The starting design was a 122-residue nanobody directed at the flagellar export chaperone FliS from Caldimicrobium sp. All binding outcomes here are predictions drawn from modeled target–binder complexes, and neither structures nor outcomes were measured.

Target sequence: MVRPQPRYLEKEVLSANPAAHVVLLYNRAIALLKQILMAESEEDEVKRVKIRAEAFSKVVDILNYLKACLNFEKGGEIAKNLNEIYEVLIEELIRASIRWDEKPVRDSIEILEKLRDAFYAIGRA

Starting design: QVQLQESGGGSVQAGGSLKLSCAASGRPFIIIAMGWFRQAPGQDREFVATIRIRGRTNYADSVKGRFTISRDNAKNTGYLQMNSLKPEDTAVYYCAAADVKLGLGEGEFDYWGQGTQVTVSS

Predicted structure:
Amino acid sequence: MVRPQPRYLEKEVLSANPAAHVVLLYNRAIALLKQILMAESEEDEVKRVKIRAEAFSKVVDILNYLKACLNFEKGGEIAKNLNEIYEVLIEELIRASIRWDEKPVRDSIEILEKLRDAFYAIGRA
Amino acid sequence: QVQLQESGGGSVQAGGSLKLSCAASGRPFIIIAMGWFRQAPGQDREFVATIRIRGRTNYADSVKGRFTISRDNAKNTGYLQMNSLKPEDTAVYYCAAADVKLGLGEGEFDYWGQGTQVTVSS
Repeated sequence: MVRPQPRYLEKEVLSANPAAHVVLLYNRAIALLKQILMAESEEDEVKRVKIRAEAFSKVVDILNYLKACLNFEKGGEIAKNLNEIYEVLIEELIRASIRWDEKPVRDSIEILEKLRDAFYAIGRA
Repeated sequence: QVQLQESGGGSVQAGGSLKLSCAASGRPFIIIAMGWFRQAPGQDREFVATIRIRGRTNYADSVKGRFTISRDNAKNTGYLQMNSLKPEDTAVYYCAAADVKLGLGEGEFDYWGQGTQVTVSS
């Protein structure tokens, strides 16, 4: 990340178009998933579980919102593909929240980063 | 780098069956779609089947009802069960895989295997 804030980042925050909004939601979900991983360093088990439970819930909420926003009539196969990806992420993250498993969390970060980059490229047009 | 390795090819009499496997390996990636294509001598590579991460499938008309594509996401492995084989199914079969790609459209694959020969005798 370039230290001075790039001007396109300011422009996207102000424009609030659908692609820019999706990028912000992906970034939020990624940050929450990273917090879930970082919670491993919390020695207090009760506090660690609470941090993870709250973050998992917020990530699942973001994914359900993104899923609900899909336009299948205009989005066609891309919308169907995104819907399937969101469903897998939600299912795997719920499973990891019940029985802790860092792999689905790390995998979800990688998938969301790739999706974010794809939507970021669209939004720059 | 993702590498795809096909296996399970070989020779079989008409009416027989074969099961192809495609194992994906390499550094971290998530396979959104897997596919099988084939190429007979002197012909263009043709689509056979695709399967997406949730199991949604699509088949070429020429193989529909005889071939079944499946995948095991935990093993990063795809399969093509080929039943009721015909001499015209003779070809080199290629596995293909796609990472997350938006805006490229349907049917595009980022990674390809080296191919495995399937020969169906009359």

Residues are numbered sequentially along each chain, without an antibody numbering scheme. The nanobody sat on a helical, largely acidic surface. Its CDR2 arginines, Arg52, Arg54 and Arg56, reached target Glu77, Asn81, Glu84, Glu87 and Glu91. Binder Ile30, Ile32, Ile53 and Val100 covered a hydrophobic patch formed by target Ile85, Val88, Ile111 and Leu115.

## Variant 1: position 106

Histidine went in place of CDR3 Glu106, which had hydrogen-bonded to target Asn81 and lain against the like-charged Glu77. Given this substitution, the model expected essentially unaltered binding, and it was not kept. The histidine only grazed target Leu9, so relief from repulsion may have been offset by the lost hydrogen bond.

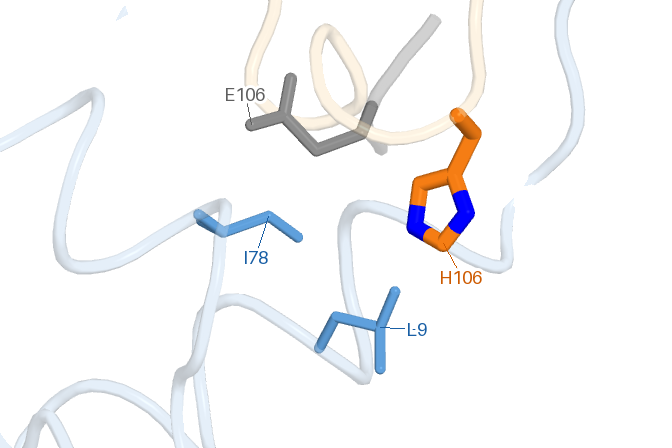
Histidine in place of Glu106 near target Leu9 and Ile78, with the old side chain gray, the new one orange and target residues blue. These views use one predicted model apiece and draw its polar contacts as dashes; the description keeps to bonds found in a majority of the models.

## Variant 2: positions 29 and 32

In CDR1, serine went in place of Phe29, which had brushed target Glu110 and Lys114, and asparagine in place of Ile32, which had rested on target Ile85. Assessed for target binding, the variant was predicted to bind more strongly than the starting design and became the best design so far.

The pose shifted. Ser29 hydrogen-bonded to target Asp107 through both backbone and side chain, binder Arg27 formed a salt bridge with that aspartate, and Asn32 stayed on Ile85. A small polar residue plausibly suited this charged spot, though neither substitution was tested alone.

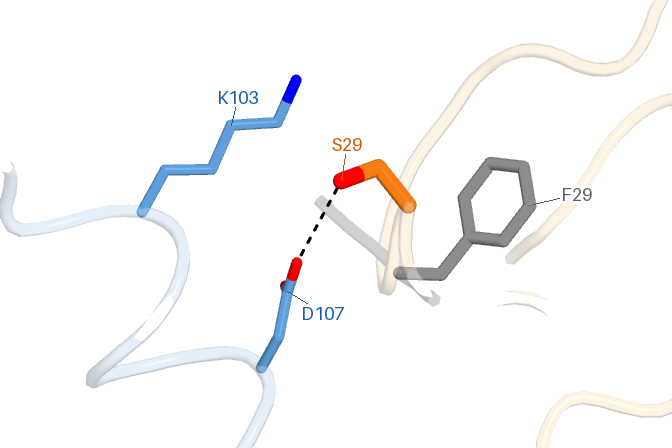
Serine in place of Phe29, with target Lys103 and Asp107.

## Variant 3: positions 28, 101 and 104

This variant had isoleucine in place of Pro28, tyrosine in place of Lys101 and glycine in place of Leu104. The proline had lain against target Asp107, the lysine had skimmed Asn81 and Ile85, and the leucine had touched Glu77. Put simply, the three made the binder stick more tightly in the model, and all were carried forward.

The Ile28 backbone hydrogen-bonded to target Lys103, Tyr101 remained peripheral and Gly104 had no steady contact. Binder Arg27 lost its salt bridge, while binder Asp110 gained one with target Lys114. No single substitution could be credited.

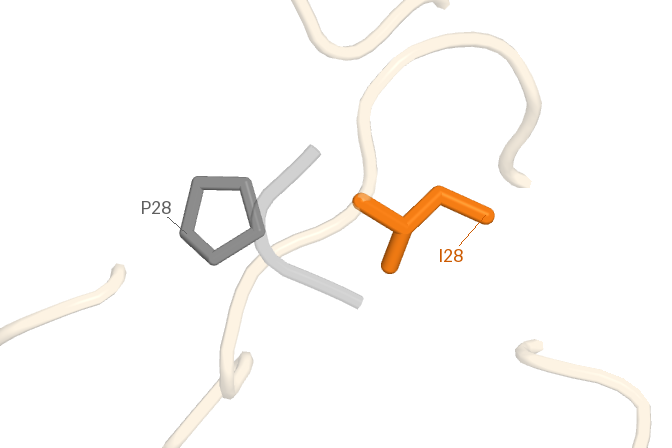
Isoleucine in place of Pro28, with no target residue close enough to draw.

## Variant 4: positions 32 and 108

Phenylalanine went in place of Asn32, by now only lightly touching the target's hydrophobic patch, and glutamine in place of CDR3 Glu108, which had rested on target Pro4. The mutant's predicted binding was diminished, and it was dropped.

Phe32 pressed on target Ile85, Val88 and Ile111, but binder Ile30 and Arg52 lost packing, and Gln108 had no steady partner. The ring may have crowded its neighbors.

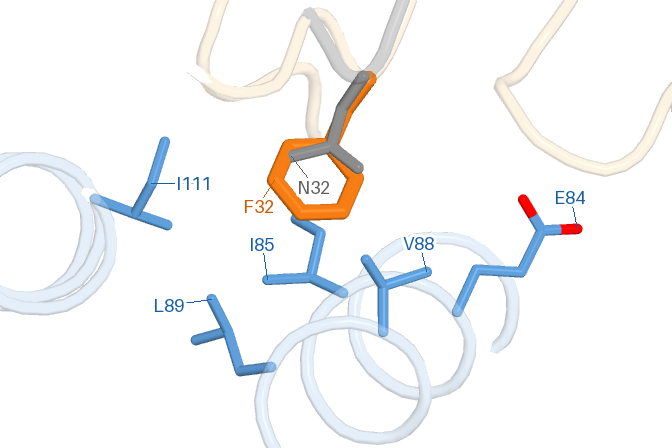
Phenylalanine in place of Asn32, with target Glu84, Ile85, Val88, Leu89 and Ile111.

## Variant 5: positions 102, 108 and 110

CDR3 received tyrosine in place of Leu102, aspartate in place of Glu108 and leucine in place of Asp110. Leu102 had nestled against target Pro4, Asn81 and Leu82, Glu108 had touched Pro4, and Asp110 had paired with Lys114. Given these substitutions, the model expected greatly diminished binding, so none was kept.

The pose moved, Tyr102 held only a backbone hydrogen bond to target Asn81, and the other two made no steady contact. Losing both packing and a salt bridge probably contributed.

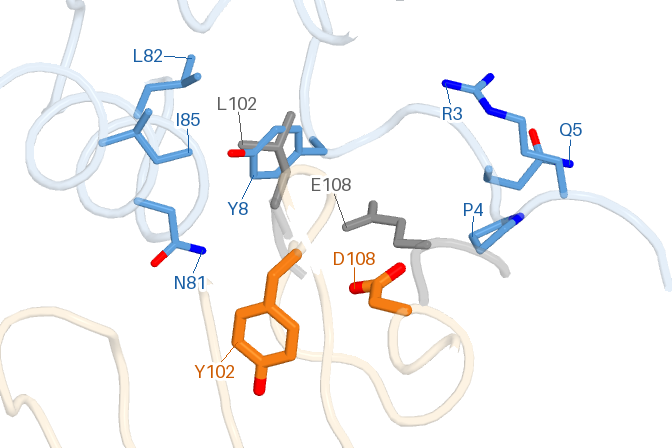
Tyrosine in place of Leu102 and aspartate in place of Glu108, with target Arg3, Pro4, Gln5, Tyr8, Asn81, Leu82 and Ile85.

## Variant 6: position 99

Leucine went in place of CDR3 Asp99, which had formed a salt bridge with target Lys114 but also sat near target Glu110. This variant was computed to bind far more strongly than the best design so far, and replaced it.

Leu99 lay against target Lys114, binder Ile28 settled on target Glu110, and Ser29 regained its backbone bond to target Asp107. Leucine likely removed the repulsion while covering the lysine's hydrocarbon stem, and binder Asp110 still supplied a countercharge.

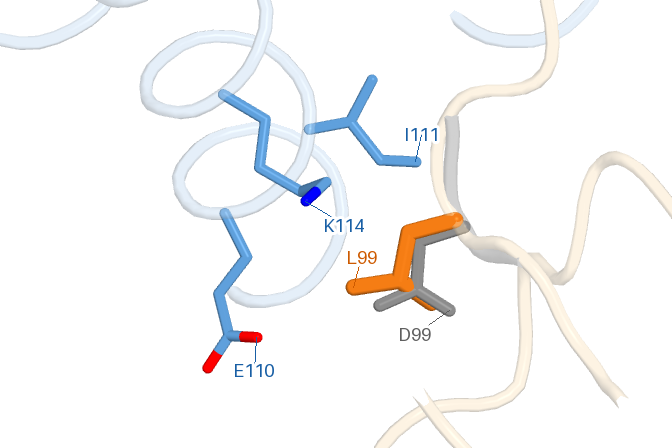
Leucine in place of Asp99, with target Glu110, Ile111 and Lys114.

## Variant 7: positions 26, 104 and 108

Phenylalanine went in place of CDR1 Gly26, leucine in place of Gly104 and aspartate in place of Glu108. Gly26 had grazed target Lys103, and the others had no steady contact. The binder was predicted to stick much less tightly, and the variant was discarded.

Of the three, only Leu104 found a partner, target Ile78. Binder Ile30 lost its hold on target Pro104 and its backbone bond to Asp107, perhaps because replacing Gly26 disturbed CDR1.

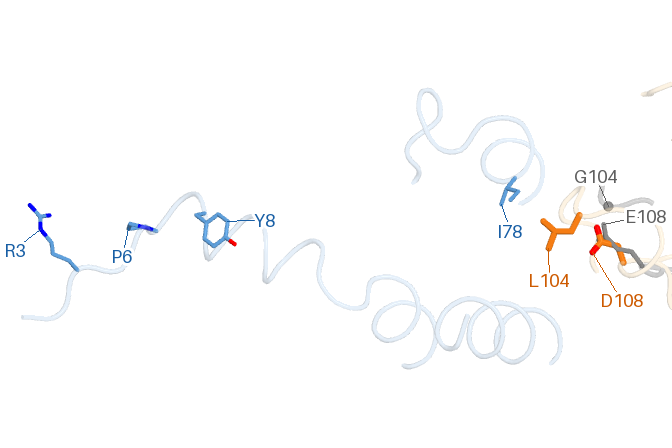
Leucine in place of Gly104 and aspartate in place of Glu108, with target Arg3, Pro6, Tyr8 and Ile78.

## Variant 8: positions 100 and 103

In CDR3, isoleucine went in place of Val100, which had sat on target Ile111, Lys114 and Leu115, and proline in place of Gly103, which had skimmed target Asn81. Modeled binding was sharply diminished, and neither was kept.

Ile100 traded target Ile111 for Ile85, which binder Asn32 no longer packed against, and Pro103 just reached target Ile78. Either extra bulk or a stiffened loop could have been responsible.

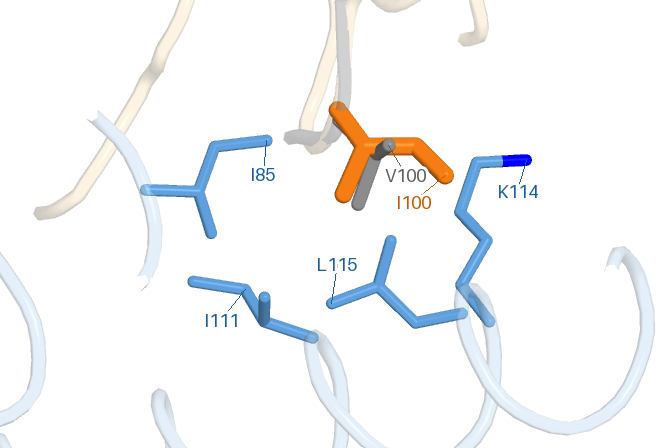
Isoleucine in place of Val100, with target Ile85, Ile111, Lys114 and Leu115.

## Variant 9: positions 26 and 52

Glutamine went in place of Gly26, at the edge of target Lys103, and asparagine in place of Arg52, which had bonded to the target's Asn81 backbone and formed a salt bridge with Glu84. Given the pair, the model expected much weaker binding, and it was dropped.

Gln26 made a backbone hydrogen bond to target Lys103, while Asn52 managed only a hydrogen bond to Glu84. Asparagine lacks arginine's reach and charge, a likely cost, though the glycine's loss may also have mattered.

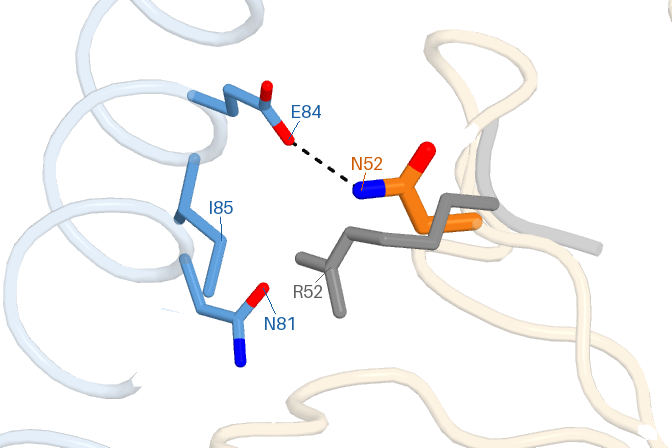
Asparagine in place of Arg52, with target Asn81, Glu84 and Ile85.

## Variant 10: positions 56 and 101

Histidine went in place of Arg56, and threonine in place of Tyr101. The arginine had paired with target Glu77 and hydrogen-bonded to Asn81, despite the nearby Lys80, while the tyrosine had brushed Asn81 and Ile85. The variant was predicted to bind less strongly than the best design so far and was set aside.

His56 hardly reached target Glu77 and Thr101 remained marginal, pointing to the arginine's lost bonds as the likelier cause.

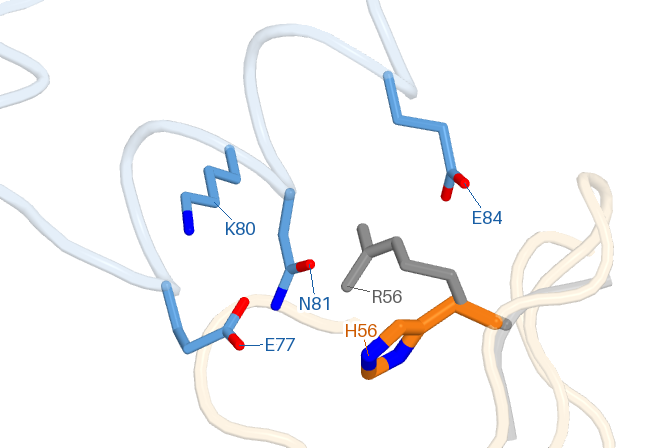
Histidine in place of Arg56, with target Glu77, Lys80, Asn81 and Glu84.

## Variant 11: positions 32 and 109

Tryptophan went in place of Asn32, which had rested on target Ile85, and tyrosine in place of CDR3 Phe109, which had no steady target contact. Put simply, the modeled binder stuck far less tightly, and both were discarded.

Trp32 spread across target Glu84, Ile85, Val88 and Ile111, but binder Ile28, Ser29 and Ile30 each lost a contact. Tyr109 stayed clear of the target. As with phenylalanine, a ring at 32 may have displaced CDR1.

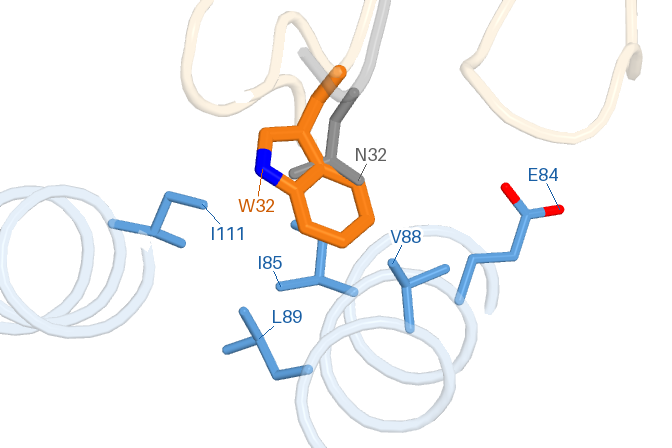
Tryptophan in place of Asn32, with target Glu84, Ile85, Val88, Leu89 and Ile111.

## Variant 12: position 110

Valine went in place of binder Asp110, the salt-bridge partner of target Lys114. The mutant's computed binding was diminished, so aspartate stayed. Valine merely grazed the lysine, and several CDR1 contacts slipped. With position 99 already neutral, the substitution probably removed the binder's remaining countercharge for Lys114.

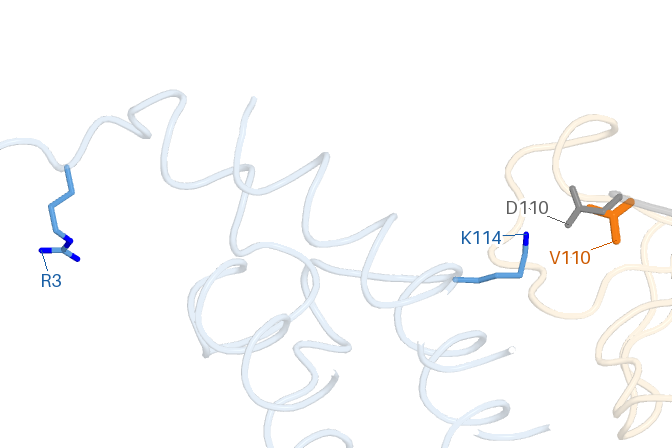
Valine in place of binder Asp110, with target Arg3 and Lys114.

## Variant 13: positions 27 and 54

Asparagine went in place of Arg27, which had skimmed target Lys103 and Asp107, and serine in place of Arg54, which had lain across Glu84 and Val88 to pair with Glu87 and Glu91. Given these substitutions, the model expected weaker binding, and neither was kept.

Asn27 leaned on target Lys103, and Ser54 only hydrogen-bonded to Glu84. The missing salt bridges were the likeliest explanation.

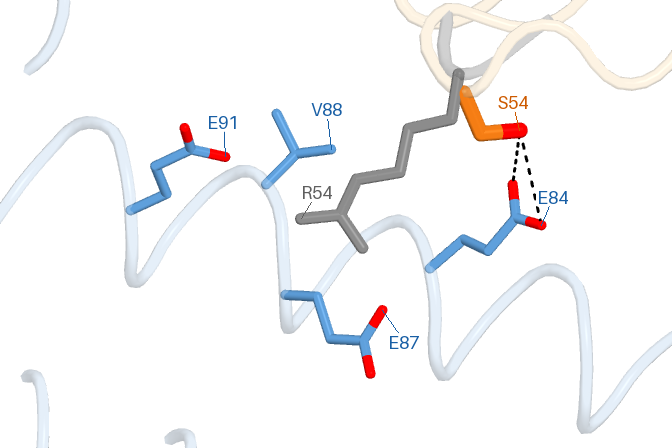
Serine in place of Arg54, with target Glu84, Glu87, Val88 and Glu91.

## Variant 14: position 104

Leucine alone went in place of Gly104, which had no steady contact. The variant was predicted to bind about as strongly as the best design so far, and glycine was retained. Leu104 touched target Ile78 to no evident benefit, suggesting that variant 7 had suffered from its other substitutions.

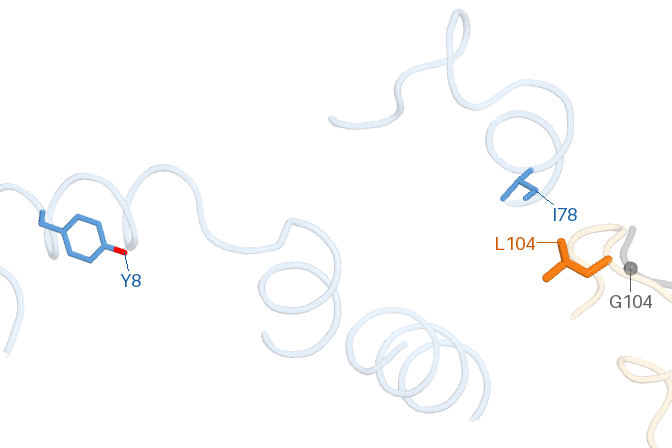
Leucine in place of Gly104, with target Tyr8 and Ile78.

## Variant 15: positions 26 and 109

Tyrosine went in place of Gly26, which had brushed target Lys103, and threonine in place of Phe109, which lay away from the target. The binder was computed to stick much less tightly, and the variant was dropped.

Neither new residue made steady contact, and the small shifts elsewhere did not explain the result. The glycine or phenylalanine may have supported loop shape.

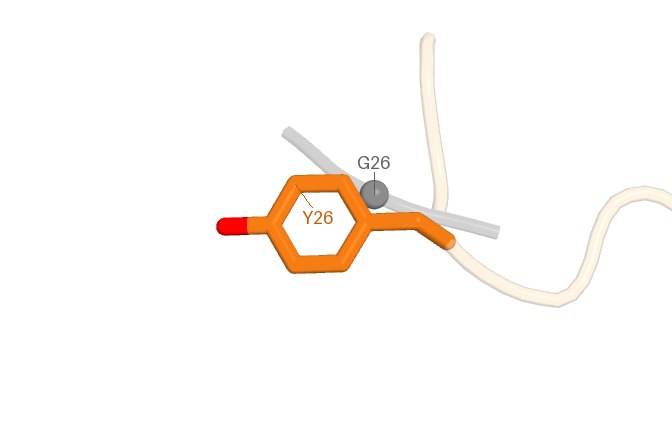
Tyrosine in place of Gly26, with no target residue close enough to draw.

## Variant 16: positions 32, 53 and 102

Tyrosine went in place of Asn32, valine in place of Ile53 and histidine in place of Leu102. The old side chains had rested on target Ile85, Val88 and Leu82, respectively. Predicted binding was greatly diminished, and none was kept. The model could not place this binder reliably, so no contacts could be read to explain the loss.

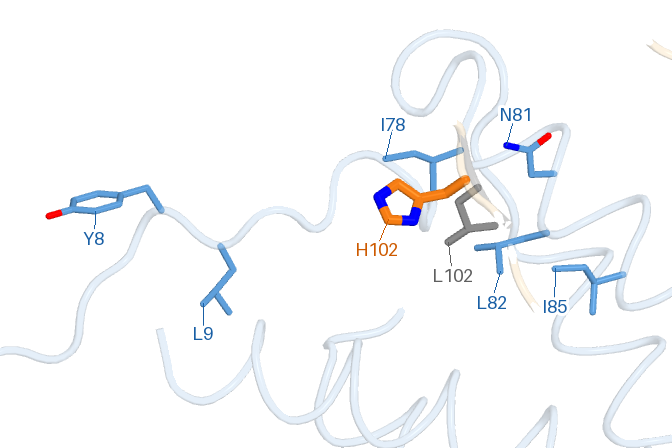
Histidine in place of Leu102, with target Tyr8, Leu9, Ile78, Asn81, Leu82 and Ile85.

## The resulting design

The best design overall was variant 6, carrying Ile28, Ser29, Asn32, Leu99, Tyr101 and Gly104. Its interface was modeled confidently, and its predicted binding was far stronger than the starting design's.

Final design: QVQLQESGGGSVQAGGSLKLSCAASGRISIINAMGWFRQAPGQDREFVATIRIRGRTNYADSVKGRFTISRDNAKNTGYLQMNSLKPEDTAVYYCAAALVYLGGGEGEFDYWGQGTQVTVSS

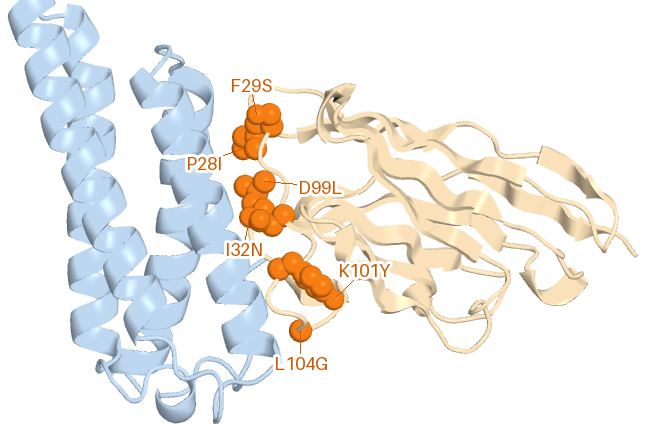
The whole final complex, with the target pale blue, the binder pale orange and side chains that differ from the start as orange spheres.

## What the target wants

The predictions favored long, positive side chains at binder positions 52, 54 and 56, facing target Glu77, Glu84, Glu87 and Glu91. They favored aliphatic residues at 30, 53, 100 and 102 over the hydrophobic surface, and a small hydrogen-bonding residue at 29 beside target Asp107.

The clearest evidence, from single substitutions, concerned target Lys114. It was best met by leucine at binder position 99, where an acid would sit near target Glu110, and by aspartate at binder position 110. Position 104 accepted glycine or leucine, and 106 glutamate or histidine.

The predictions argued against aromatic rings at 32, shortening the CDR2 arginines, and replacing Gly26, Leu102, Glu108 or Phe109. These substitutions always came with others, so each warning remains tentative.